The target was a response regulator receiver protein from Terriglobia.

Target sequence: MLEKSDAGKTLILLVEDNPADVGLFRLALKDAELDCDLTVLEDGAAALSLIRHSDTGAGARIPDLAVLDLNLPKNGGLEVLEAIRANSAFANMRVAILSSSSSPRERARIEEFGVDRFITKPLDLDGFLGIGSVLKDLLREGSGQSASAL

Starting minibinder sequence: RRRRRRLRRRLRAIAERFRQLMRNEFRRRGRRGRGPFGGLSPEDQREFEEYLDEFEEKIREAYDEELTEDEFEDFFLEEFRAFERFLRRIRRRR

This is the structural model for those sequences.
Amino acid sequence: MLEKSDAGKTLILLVEDNPADVGLFRLALKDAELDCDLTVLEDGAAALSLIRHSDTGAGARIPDLAVLDLNLPKNGGLEVLEAIRANSAFANMRVAILSSSSSPRERARIEEFGVDRFITKPLDLDGFLGIGSVLKDLLREGSGQSASAL
Amino acid sequence: RRRRRRLRRRLRAIAERFRQLMRNEFRRRGRRGRGPFGGLSPEDQREFEEYLDEFEEKIREAYDEELTEDEFEDFFLEEFRAFERFLRRIRRRR
């Protein structure tokens, strides 16, 4: 018995500073017919503020999925991931990384904290729009049997 | 006014990224061709550049029509499908 959707609609948080990639991300969601609300934060500081001060907002919703770019101005995506994992309010939120690249050090930290999916930004249009299906599958897995079994 | 300017900036950024991804995909699919030149002829390259010029003109027209965000998204998805058709046409050598 699963009735965990708050507003009846999936809420996705995207943390991404590149407006073109935000736009392509929206297209990917639309192409996959993923019906959701999307909140976009354009830097790591905004994301950290949301994560660290989210426990008291009236009417505030916890996203079902956060999608993080690692390369953000001000504070990096890895700092945001660390903050998410340090806050029990977000313990059940899915996390995906969407990034152009990562260093070995970043990959070690990501493995330590754990994410539900790691996606390297595709270099072609078909690949980029295919991200929507990946995220749709991820959300289906979370609503079905087990959260973050890996 | 301010909303329109913000949308205009976003549209331009998306269009530039779309064009770059199309160039990457065109180049990648051309590389799968065989022969001393990787499968892309000078004519193929000219047709692709003309396709890109037409894409830019469609962007300008969409811009002048003051489309909603949802309408821009539909426009870009339609352009993606048109690009897939263009790529199939280029492969007529096979």

All structures and effects on binding described here were computed, and none was tested by experiment.

## Round 1: F83D

The F83D variant seemed, by prediction, to bind far less strongly than the starting design. F83, in binder helix 3, had only grazed target L125, yet with aspartate there no reliable binding pose emerged. So slight a contact could not explain the loss; perhaps the ring supported the binder's own fold.

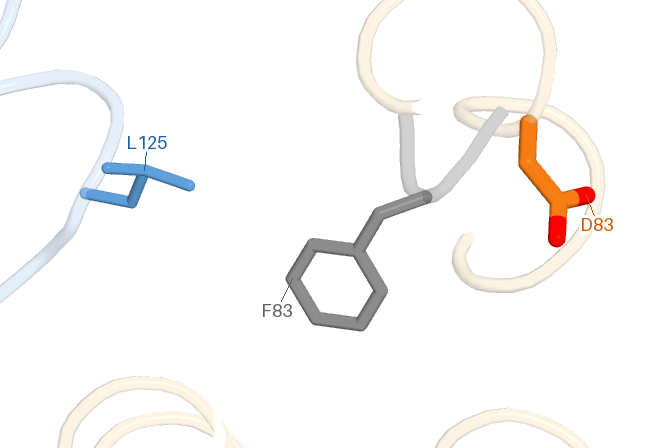
F83D near target L125, with the old side chain gray, the new one orange and the target blue. Only one of the repeated predictions is pictured each time, with dashes for its possible hydrogen bonds; the text follows the consensus of the predictions, so the two can differ.

## Round 2: E73V

E73V was predicted to be unfavorable for binding. In binder helix 3, E73 had rested against target L27 and K30 and formed a salt bridge with K30. Valine touched both and reached target R26, but the salt bridge disappeared, as did a backbone hydrogen bond from binder D70 to K30. A short, nonpolar side chain probably suited this charged patch poorly.

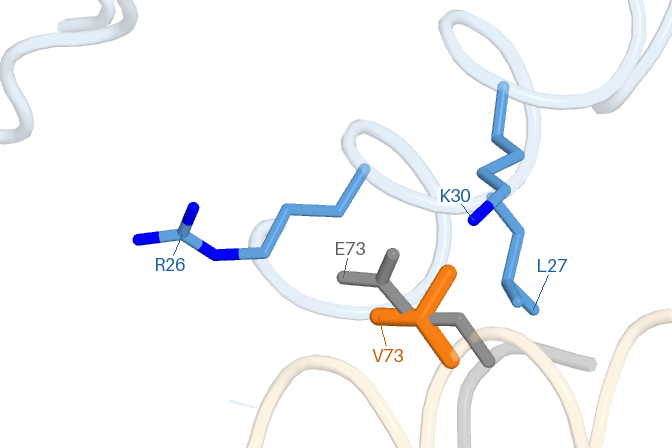
E73V beside target R26, L27 and K30.

## Round 3: M22V

M22V appeared to impair predicted binding severely. M22, in binder helix 1, had made only glancing contact with target L125, and the variant could not be placed on the target with confidence. Valine branches close to the backbone and favors helices less than methionine, so it may have disturbed the binder itself.

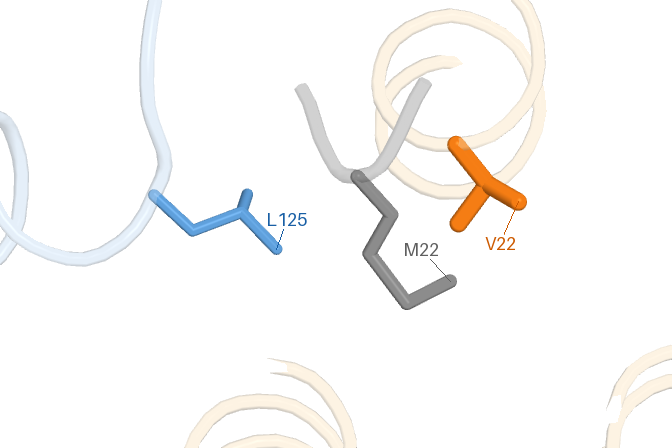
M22V near target L125.

## Round 4: F18Y

Per the model, binding moved downward from the starting design after F18Y. Both rings at this binder helix 1 position lay against target L24 and L125, so the contacts alone gave no explanation. The added hydroxyl may have been costly to bury among leucines.

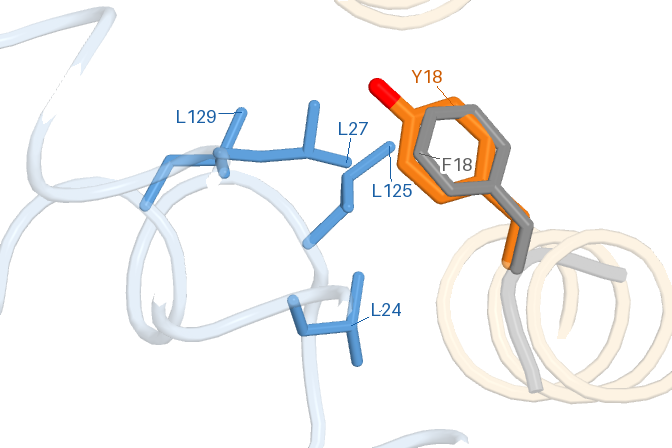
F18Y with target L24, L27, L125 and L129.

## Round 5: L77W

With L77W, the binder was expected to bind far worse. L77, in binder helix 3, had nestled against target L27, K30 and D31, whereas tryptophan yielded no trustworthy pose. Its large ring was probably a poor fit for that space. The starting design remained the current lead.

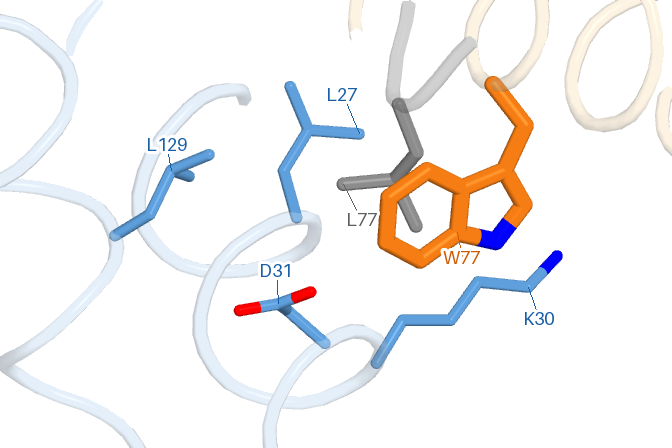
L77W laid onto the earlier design's pose, with target L27, K30, D31 and L129.

## Round 6: E25S

The E25S variant seemed to bind more strongly than the current lead in the model. E25, in binder helix 1, had hydrogen-bonded to the backbone of target L125 but held a negative charge close to target D124. Serine only brushed these residues, and removing the repulsion plausibly helped.

Nearby, binder L21 gained a backbone hydrogen bond with target L125, and binder M22 and N24 settled against target L125 and L123, respectively. Some contacts were lost, including the salt bridge from binder R28 to target D124. The swap was carried forward.

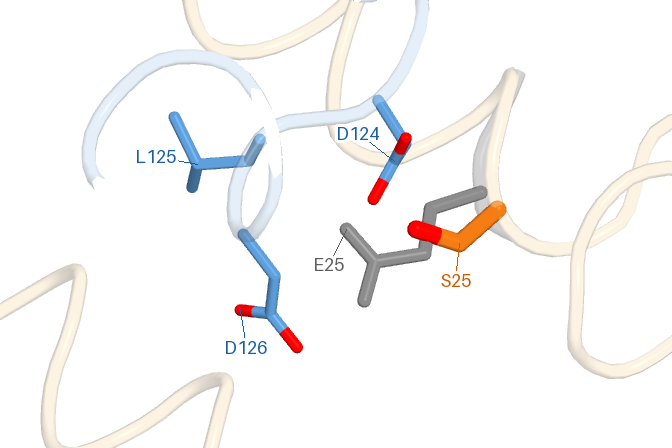
E25S beside target D124, L125 and D126.

## Round 7: R10F

R10F was computed to be unfavorable for binding. In the current lead, R10 of binder helix 1 had no consistent target contact. Phenylalanine reached target P19, but the pose shifted, and binder I14, F18 and L21 lost contact with target G23, L125 and L123, respectively. The new contacts apparently did not make up for the old ones.

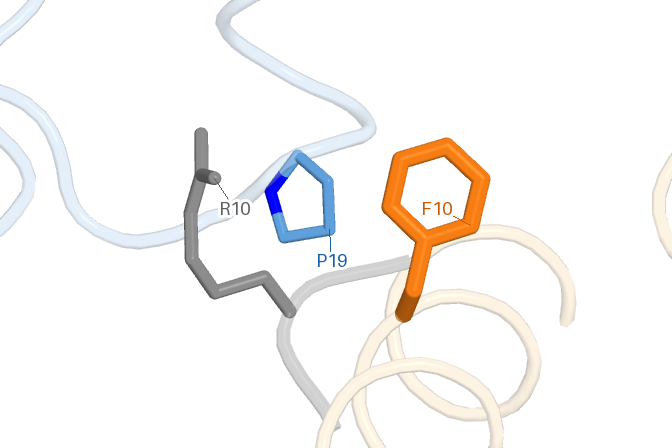
R10F near target P19, with the old binder laid onto the new pose.

## Round 8: R32H

R32H appeared to have essentially no effect on modeled binding. Neither residue at this binder helix 1 position engaged the target steadily, which likely explained the indifference. The swap was not kept.

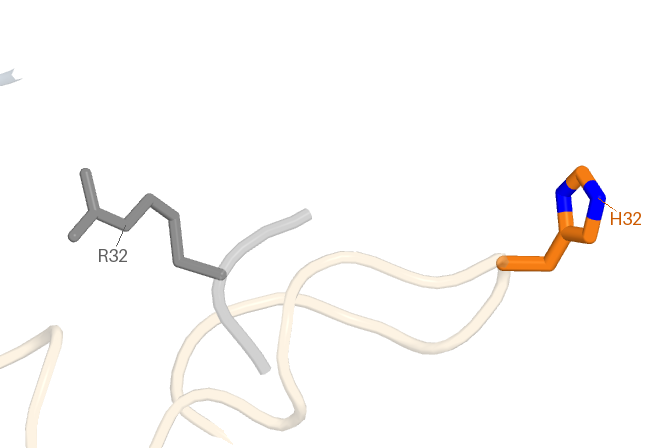
R32H, with the old binder laid onto the new pose and no target residue close enough to draw.

## Round 9: E84K

Per the model, binding moved upward from the current lead after E84K. E84, in binder helix 3, had sat near the like-charged target D126. Lysine scarcely touched D126, so the gain probably owed more to relief of repulsion than to direct pairing.

Binder S25 also gained a hydrogen bond to the backbone of target L125, and binder R28 recovered its salt bridge with target D124, while binder M22 loosened from L125. The current lead now carried E25S and E84K.

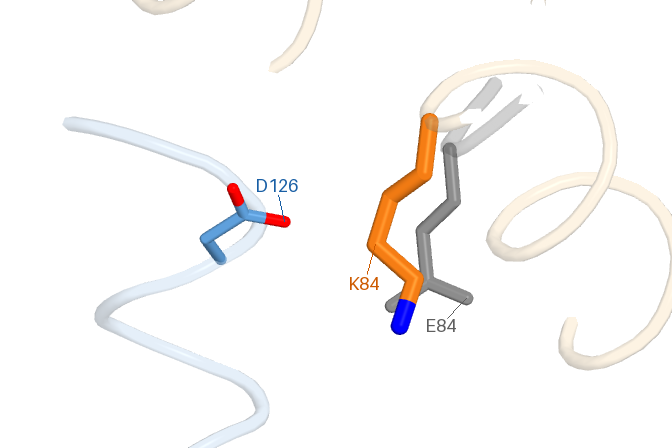
E84K near target D126.

## Round 10: S25A

Once S25A was made, the binder was predicted to bind far worse. Alanine lacked the hydroxyl of binder S25 and only skimmed target D124, and the hydrogen bond to the backbone of target L125 vanished. Smallness and neutrality were evidently not enough: the position seemed to favor hydrogen bonding without a negative charge.

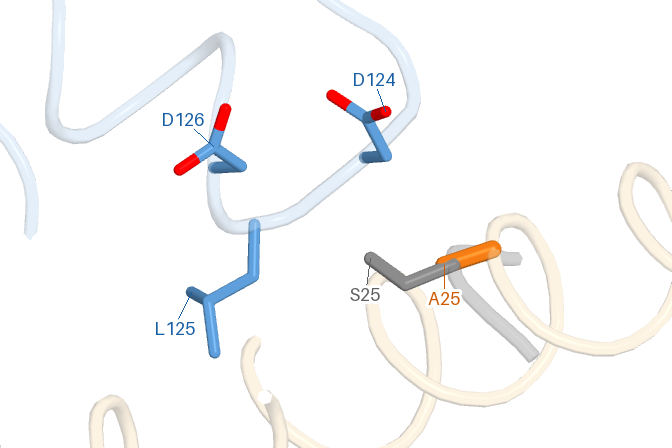
S25A beside target D124, L125 and D126.

## Round 11: R4K

The R4K variant seemed, in the model, to bind about as strongly as the current lead. The swap preserved a positive charge early in binder helix 1, where neither side chain made lasting contact with the target. Arginine stayed.

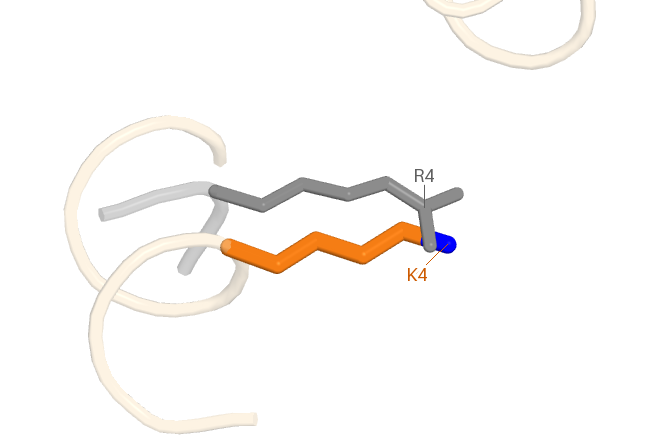
R4K, with no target residue close enough to draw.

## Round 12: L77R

L77R was predicted to be unfavorable for binding. Binder L77 had touched target L27, K30 and D31, but arginine kept only K30 and formed no salt bridge with D31. Binder L21 also lost contact with target L24. Together with the tryptophan result, this suggested a site for a medium-sized hydrophobic side chain.

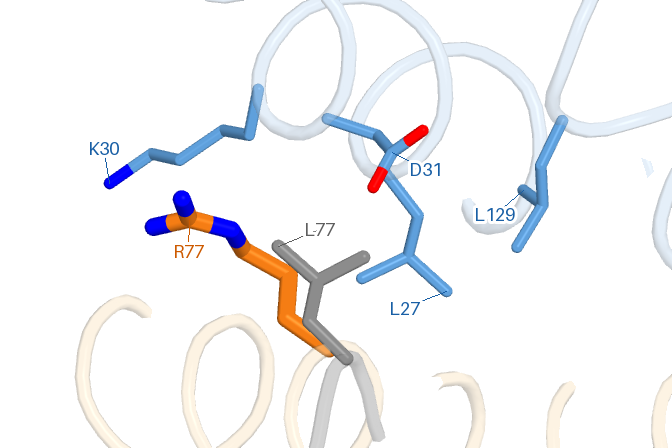
L77R with target L27, K30, D31 and L129.

## Round 13: E73Q

E73Q appeared to leave computed binding about the same. Glutamine gave up the salt bridge from binder E73 to target K30 but lay against both K30 and target L27. The charge therefore looked dispensable, and valine's earlier loss more likely reflected shape or polarity. The current lead retained glutamate.

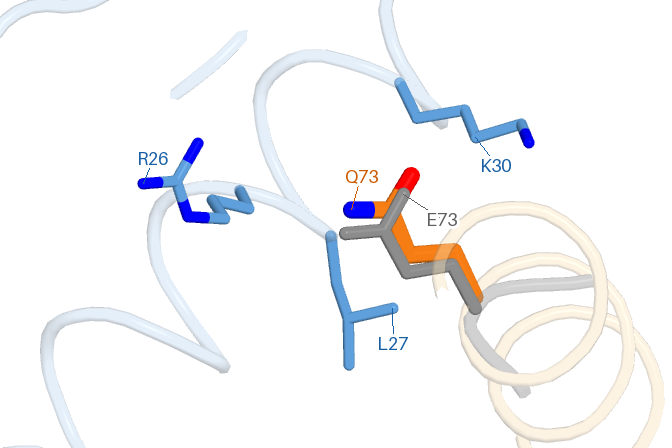
E73Q beside target R26, L27 and K30.

## Round 14: A13L

Per the model, binding moved neither up nor down after A13L. A13, in binder helix 1, had just reached target A20, while leucine leaned on target P19. The added hydrophobic contact brought no evident benefit, and the swap was set aside.

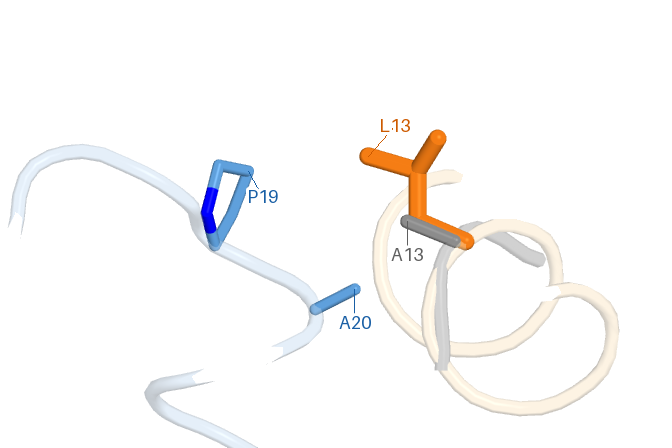
A13L near target P19 and A20.

## Round 15: E73K

With E73K, the binder was expected to bind far worse. Lysine still touched target L27, but it lost the salt bridge to target K30 and brought a positive charge near target R26. Further off, binder S25 lost its hydrogen bond and binder R28 its salt bridge. Since neutral glutamine had been tolerated, repulsion was the likely cause.

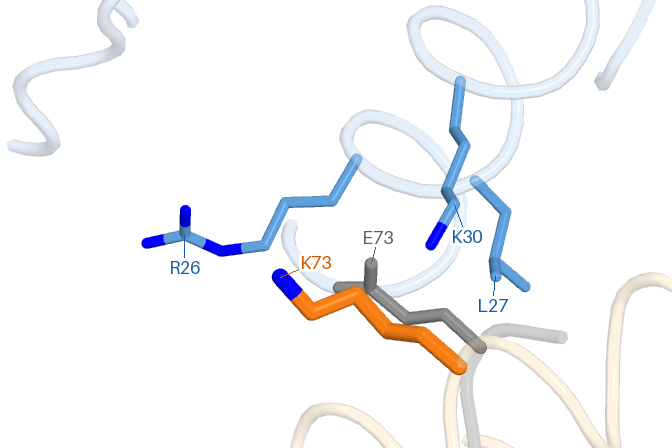
E73K beside target R26, L27 and K30.

## Round 16: L21E

The L21E variant seemed, by prediction, to bind less strongly than the current lead. L21, in binder helix 1, had fitted against target L24, L123, D124, L125 and F128. Glutamate kept only D124 and L125, hydrogen-bonding to the latter's backbone, and binder N24 lost its hold on target L123. The new bond apparently could not offset placing a charge in a largely hydrophobic site.

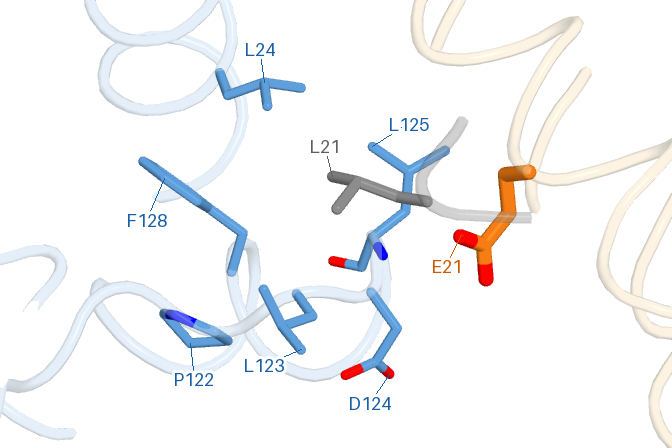
L21E among target L24, P122, L123, D124, L125 and F128.

## Round 17: M22Y

M22Y was computed to be strongly unfavorable for binding. Like binder M22, tyrosine hardly touched target L125, so direct contact did not explain the drop. Binder K84 gained a salt bridge with target D31, but binder R28 lost its bridge to target D124 and binder E73 its contact with target L27. The bulky ring may have altered how the binder's helices sat together.

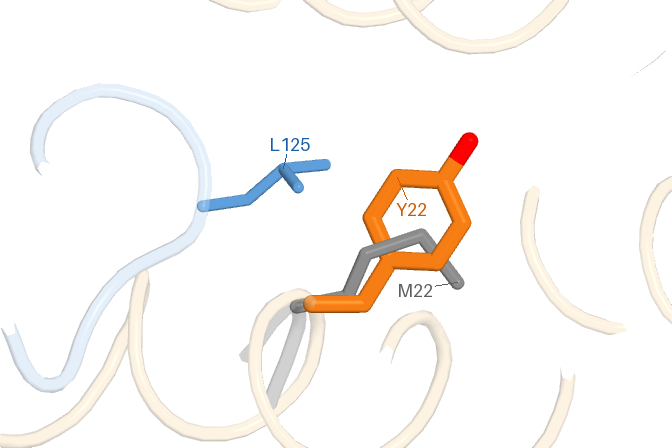
M22Y near target L125.

## The final design

The best design was the lead from round 9, carrying E25S and E84K, and it was predicted to bind far better than the starting design.

Final sequence: RRRRRRLRRRLRAIAERFRQLMRNSFRRRGRRGRGPFGGLSPEDQREFEEYLDEFEEKIREAYDEELTEDEFEDFFLEEFRAFKRFLRRIRRRR

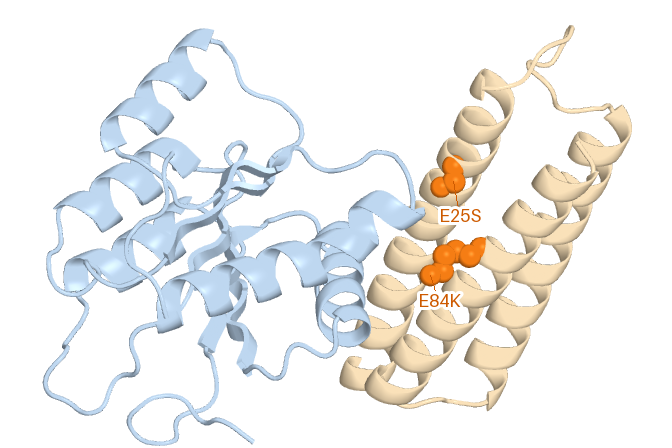
The final complex, with the target pale blue, the binder pale orange and the changed side chains, S25 and K84, as orange spheres.

The predictions favored a hydrophobic center, with binder F18, L21, F76, L77 and F80 covering target L24, L27, L125, F128 and L129. Phenylalanine was preferred to tyrosine at binder position 18, and leucine to the charged or bulky replacements tried at 21 and 77. Binder M22 and F83 were also best left alone, despite their slight target contacts.

Around that center, the predictions favored matching the target's charges. Binder R17, R28, R29 and R81 paired with target D21, D124, D126 and D31, respectively, and binder D74 with target K30, although none of these positions was varied. Near target D124 and D126, the preferred binder residues were a small, neutral hydrogen-bonding serine at 25 and lysine at 84. Near target R26 and K30, binder position 73 did best with glutamate or glutamine. The changes to avoid were like charges facing either patch, loss of hydrogen bonding at 25, and polar or oversized groups in the hydrophobic center.